User: A tyrosine stands among the methionines near the N-terminus of my target, the TnpV protein from Pseudomonadaceae. What does a 70-residue minibinder need at that site?

Target: MSLNSEMHEVYLSMPMEAGLMPELKGLPFWARMTHEIMMAEDPAKITVLAKAGKLERFLKQKQEALSVQARKMEREWRKLNPLEADADYLRRSIWMNHGKQAVREQLISELAKSFKTPTEH

Starting binder: SLSRAQKELARRVRRQVFRILVRHFPAHRDAIRRRIDAIRDFSEAHQLPALQVYFLLSELATQAAAEFGQ

Predicted structure:
Amino acid sequence: MSLNSEMHEVYLSMPMEAGLMPELKGLPFWARMTHEIMMAEDPAKITVLAKAGKLERFLKQKQEALSVQARKMEREWRKLNPLEADADYLRRSIWMNHGKQAVREQLISELAKSFKTPTEH
Amino acid sequence: SLSRAQKELARRVRRQVFRILVRHFPAHRDAIRRRIDAIRDFSEAHQLPALQVYFLLSELATQAAAEFGQ
Repeated sequence: MSLNSEMHEVYLSMPMEAGLMPELKGLPFWARMTHEIMMAEDPAKITVLAKAGKLERFLKQKQEALSVQARKMEREWRKLNPLEADADYLRRSIWMNHGKQAVREQLISELAKSFKTPTEH
Repeated sequence: SLSRAQKELARRVRRQVFRILVRHFPAHRDAIRRRIDAIRDFSEAHQLPALQVYFLLSELATQAAAEFGQ
């Protein structure tokens, strides 16, 4: 089994929080985050999508789009916040994780705003 | 502060990642141990939750593959 596959299995075995239910840990990160944000900000949209049989497709599309966008924003964050040339492994790991956290926080904020501001006519 | 459950989960994750990395790069066992211990010390000093510890270890695994996988 490849190193990447084994590391991914470690991730999947983790609860999201202490006591997190097993069924929730199976959702991809951005699909779950989108669902949780919609429940908080625009629960009526969940109802509409579920009634139309489109909720799963919507969440899958968000997972894919947000994953691609997050990787792009992480690359830009690293350009704006370069790591020193002599950084050791610990410093590099902290730096990379810091960028991922910053991007995650920004995308969550933007996603929440997208559900608060209806523009439909 | 972190709960006991979070501390135990972080320890389990560090142990799992150590075993994975040593199996893939057995000649580098001492280096892998030192790097995982450094992540442990940092994460405990900053009381990082287990998921954040996992992300630090995931970056270590990527670095190890690039450096030791030659």

Model: We can compare binder edits, each against the current lead, meaning the best design so far. All structures and binding outcomes here are computed by a model, with no experiment behind them.

User: The first round puts glutamate in place of Leu9, in binder helix 1.

Model: Leu9 rests on the target's Met14 and Pro15. Computed binding hardly moves, so the edit is dropped. Glutamate keeps only Pro15, while binder Arg12 gains hydrogen bonding to target Ser13, perhaps offsetting the lost packing.

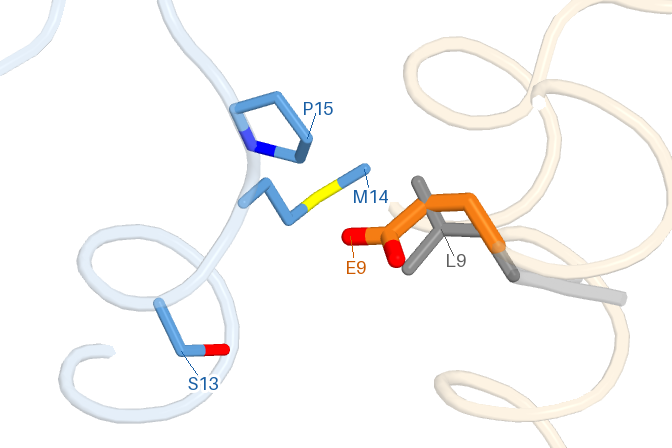
Glutamate (orange) in place of Leu9 (gray), with target Ser13, Met14 and Pro15 in blue. Throughout, dashed lines are the polar contacts of just the one model drawn; a bond that most other predictions lack is treated as absent in the text.

User: What about valine in place of Tyr54, in helix 3?

Model: Tyr54 lies against target Met7, Val10, Tyr11 and Met14, and hydrogen-bonds to the Met7 backbone. The variant ranks worse. The model cannot place it reliably; valine probably fills too little space, and it lacks the hydroxyl.

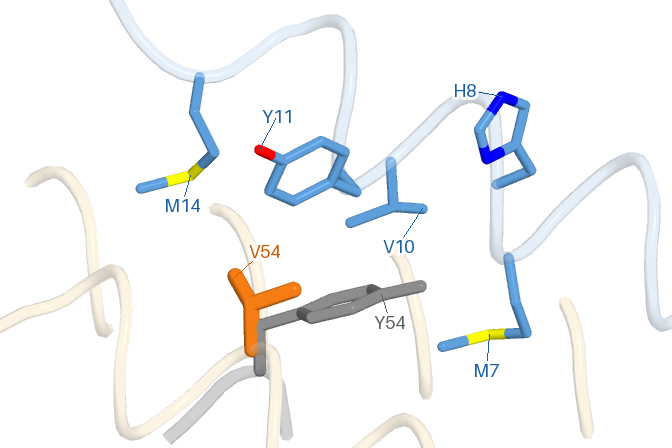
Valine in place of Tyr54, near target Met7, Val10, Tyr11 and Met14.

User: And isoleucine in place of Val13, in helix 1?

Model: Val13 touches target Met14. Predicted binding is about the same. Isoleucine also reaches target Val10, but binder Leu9 loses Met14, which suggests an even trade.

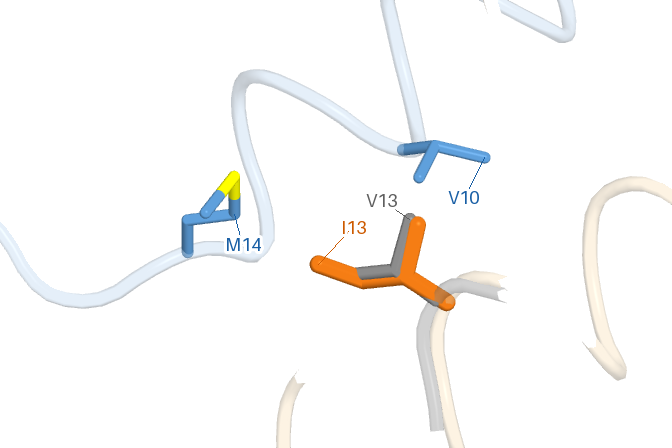
Isoleucine in place of Val13, beside target Val10 and Met14.

User: Valine in place of Ile20, further along that helix?

Model: Ile20 leans on target Glu6. The ranking holds steady. Valine keeps that contact, so a smaller branched side chain seems sufficient. Binder Gln16 gains target Val10, while binder Leu21 loses target Leu3.

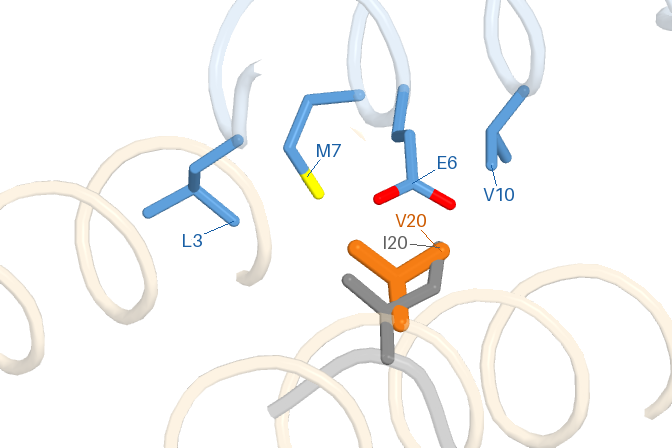
Valine in place of Ile20, with target Leu3, Glu6 and Val10.

User: How does tyrosine in place of His24 fare?

Model: His24, ending helix 1, touches target Ser2 and Leu3 and hydrogen-bonds to Glu6. Computed binding stays level. Tyrosine keeps these contacts and adds hydrogen bonds to the target backbone from Met1 to Leu3, which may merely replace bonds to water.

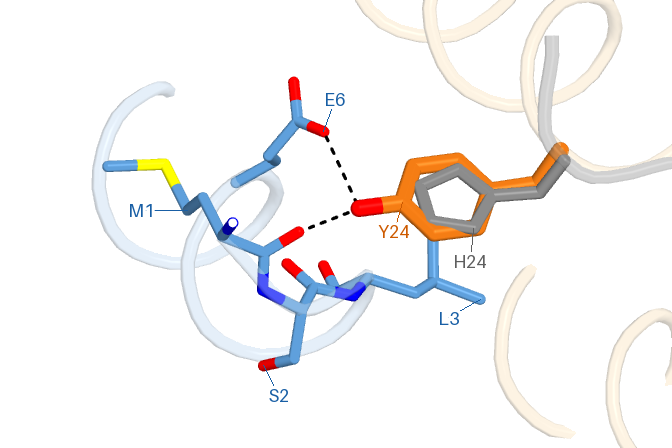
Tyrosine in place of His24, with target Met1, Ser2, Leu3 and Glu6.

User: What about valine in place of Leu9?

Model: The leucine contacts target Met14 and Pro15. This variant ranks about the same. Valine retains only Pro15, and binder His24 loses target Ser2, so neither lost contact appears essential.

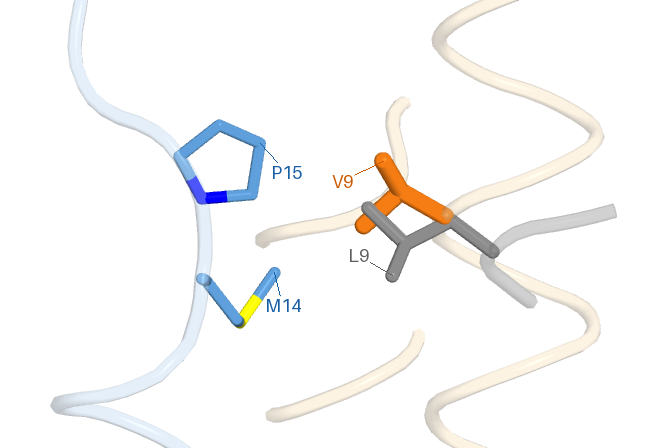
Valine in place of Leu9, beside target Met14 and Pro15.

User: Isoleucine in place of Ala65, in helix 3?

Model: Ala65 only grazes target Leu3. The model finds binding about as likely as before. Isoleucine settles against Leu3, but binder His24 loses target Ser2, possibly cancelling a small gain.

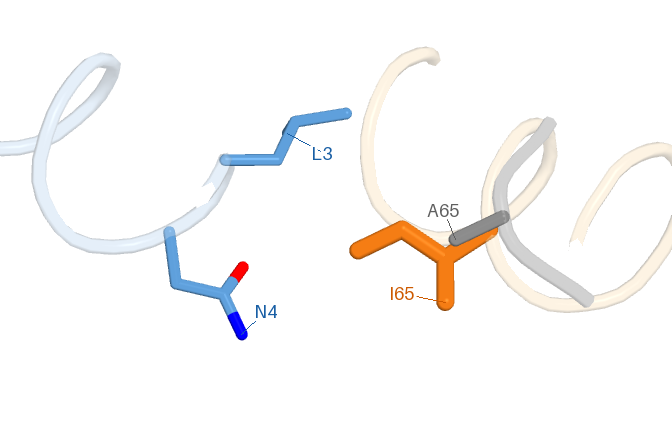
Isoleucine in place of Ala65, near target Leu3 and Asn4.

User: And methionine in place of Gln16, in helix 1?

Model: Gln16 brushes target Val10 and Ser13. Predicted binding is essentially unchanged, so the starting design remains the current lead. Methionine rests on Val10, apparently adding little.

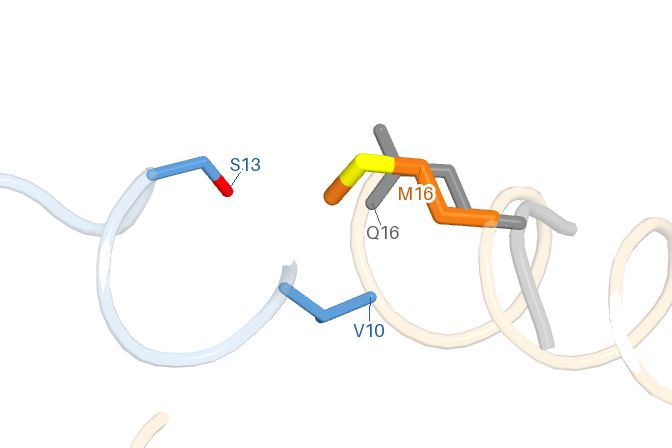
Methionine in place of Gln16, with target Val10 and Ser13.

User: What does arginine in place of Tyr54 do?

Model: It replaces the ring lying against target Met7, Val10, Tyr11 and Met14. Computed binding goes down sharply. No dependable pose emerges. Taken with the valine result, this suggests the largely nonpolar patch prefers a big, uncharged aromatic.

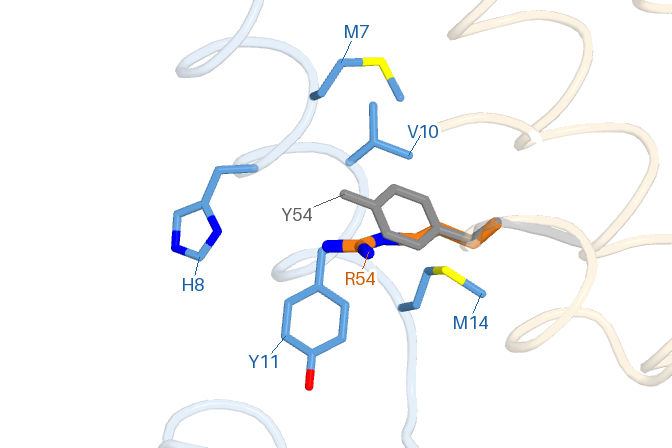
Arginine in place of Tyr54, overlaid on the earlier pose with target Met7, Val10, Tyr11 and Met14.

User: This round combines alanine in place of Gln52, leucine in place of Phe55 and aspartate in place of Thr62, all in helix 3.

Model: Gln52 hydrogen-bonds to target Asn97 and Gln101, Phe55 lies on target Arg104, and Thr62 has no consistent partner. Predicted binding is far stronger, and this becomes the current lead.

The binder shifts. Its Ala52 meets target Met33, its Leu55 nestles against target Phe29, Arg32 and Met33, and its Asp62 skims target Asn4. Binder Phe42 moves from target Ile94 to Glu105 and Ile108, and binder His46 reaches target Ser109. Binder Arg35 and Leu56 leave target Tyr89 and Ser93, respectively. Smaller nonpolar side chains may allow a better fit, but no single edit can take the credit.

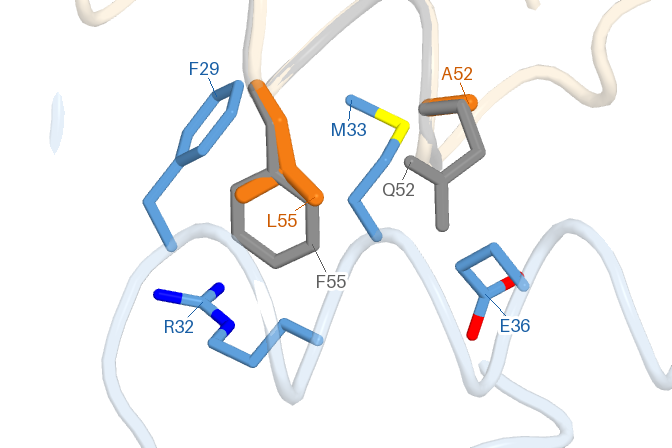
Leucine in place of Phe55 and alanine in place of Gln52, with the old binder overlaid on the new pose by target Phe29, Arg32 and Met33.

User: What about arginine in place of Val13, threonine in place of Gln16 and serine in place of Glu59?

Model: Val13 now touches target Val10 and Met14, and Gln16 grazes target Val10 and Ser13. Glu59, in helix 3, contacts target Phe29 and forms a salt bridge with Arg104. The combination ranks far worse and is discarded. Its placement is uncertain. A charge in the nonpolar patch or the missing salt bridge could be responsible.

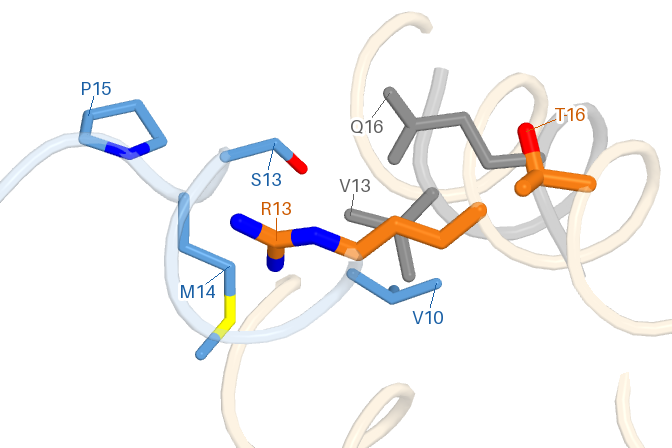
Arginine in place of Val13 and threonine in place of Gln16, near target Val10, Ser13 and Met14.

User: Asparagine in place of His46, in helix 2?

Model: His46 sits against target Ser109. The edit is predicted to impair binding. Asparagine keeps that contact and adds a hydrogen bond to it, but binder Leu55 loses target Phe29, which may matter more.

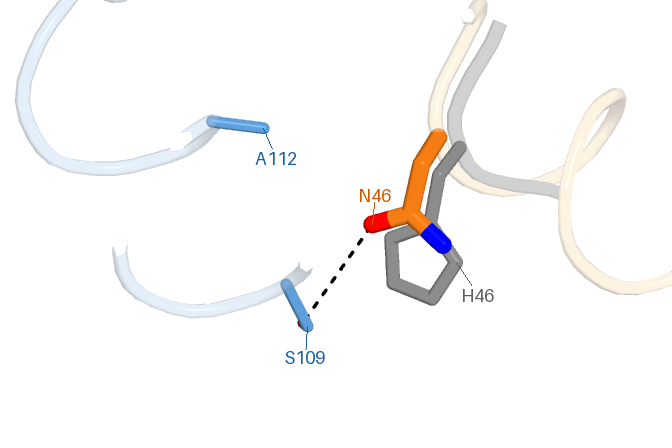
Asparagine in place of His46, with target Ser109 and Ala112.

User: And glutamate in place of Gln63, in helix 3?

Model: Gln63 touches target Asn97. Computed binding goes up, making this the current lead. Glutamate keeps Asn97 and forms a salt bridge with target Arg104, so the gain likely comes from adding a complementary charge at similar size.

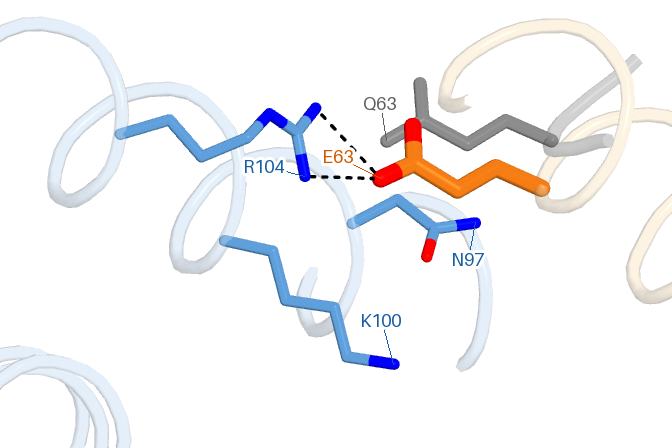
Glutamate in place of Gln63, with target Asn97, Lys100 and Arg104.

User: How about tryptophan in place of Phe42, in helix 2?

Model: Phe42 lies against target Glu105 and Ile108. By the model, the variant is far less likely to bind. Tryptophan finds no lasting contact, and binder Glu63 loses target Asn97 and Arg104. The larger ring probably fits poorly and displaces the binder.

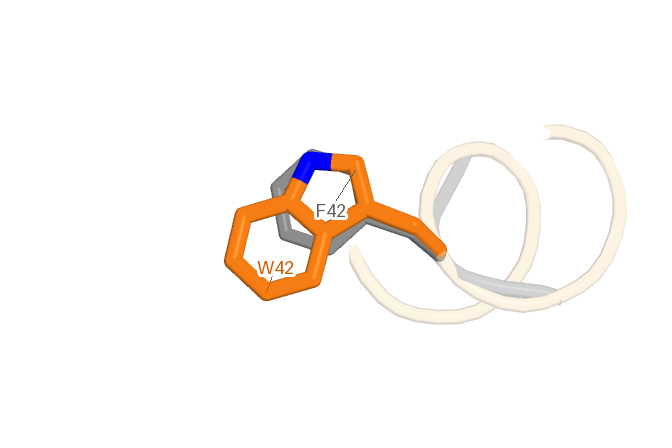
Tryptophan in place of Phe42, with the old binder overlaid on the new pose and no target residue near enough to draw.

User: What does glutamate in place of Leu9 do on the current lead?

Model: Leu9 still rests on target Met14 and Pro15. This time the design ranks better, and the edit is kept. Glutamate retains Pro15, and binder Arg12 hydrogen-bonds to target Ser13. Much the same happens in the first round, so the contacts don't explain the difference; the intervening edits may change this one's value.

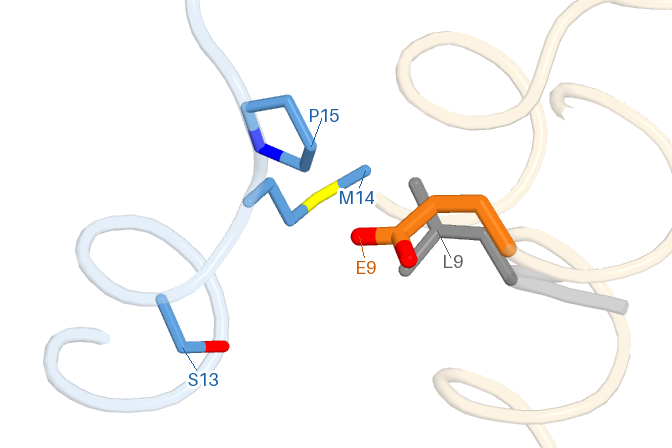
Glutamate in place of Leu9, beside target Ser13, Met14 and Pro15.

User: And arginine in place of Glu9, phenylalanine in place of His46 and valine in place of Leu56?

Model: Glu9 touches target Pro15, His46 now hydrogen-bonds to target Ser109, and Leu56, in helix 3, contacts target Met33 and Arg104. Predicted binding is much weaker. The model settles on no trustworthy arrangement. Charge reversal, a lost hydrogen bond and reduced packing could each contribute.

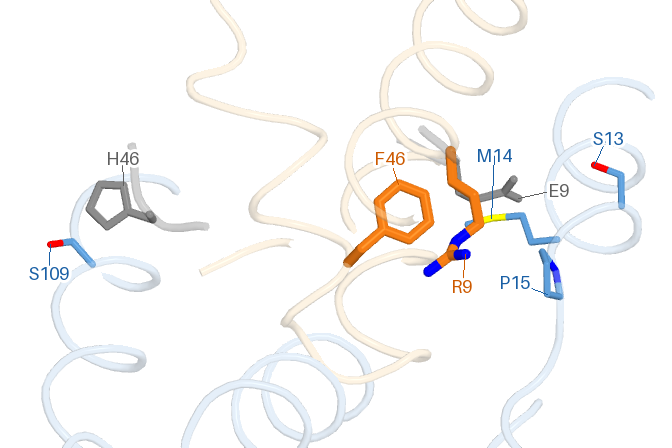
Arginine in place of Glu9 and phenylalanine in place of His46, overlaid on the earlier pose with target Ser13, Pro15 and Ser109.

User: Which design comes out best overall?

Model: The one carrying Glu9, Ala52, Leu55, Asp62 and Glu63. It ranks far better than the start, with a confidently predicted interface.

Final binder: SLSRAQKEEARRVRRQVFRILVRHFPAHRDAIRRRIDAIRDFSEAHQLPALAVYLLLSELADEAAAEFGQ

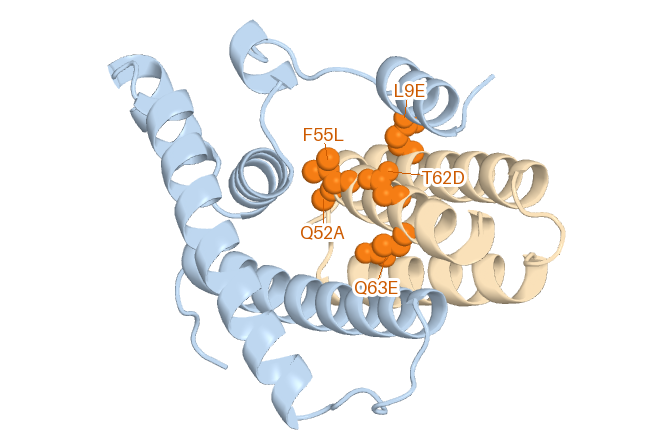
The final complex, with the target pale blue, the binder pale orange and the changed side chains as orange spheres.

User: So what does this target want from a binder?

Model: The predictions favor a nonpolar center: binder Tyr54 against target Met7, Val10, Tyr11 and Met14, and compact side chains at binder positions 52 and 55 against target Met33, though those are only tested together with Asp62. They favor acidic side chains at binder positions 59 and 63 facing target Arg104, with direct evidence for 63. In helix 2, they prefer Phe42 against target Glu105 and Ile108, and His46 beside target Ser109.

Binder helix 1 lines the target's N-terminal stretch and tolerates several substitutions, with Glu9 helping only in the later design. The predictions argue against valine or arginine at binder position 54, tryptophan at 42 and asparagine at 46, and against assuming that an extra contact makes a better design.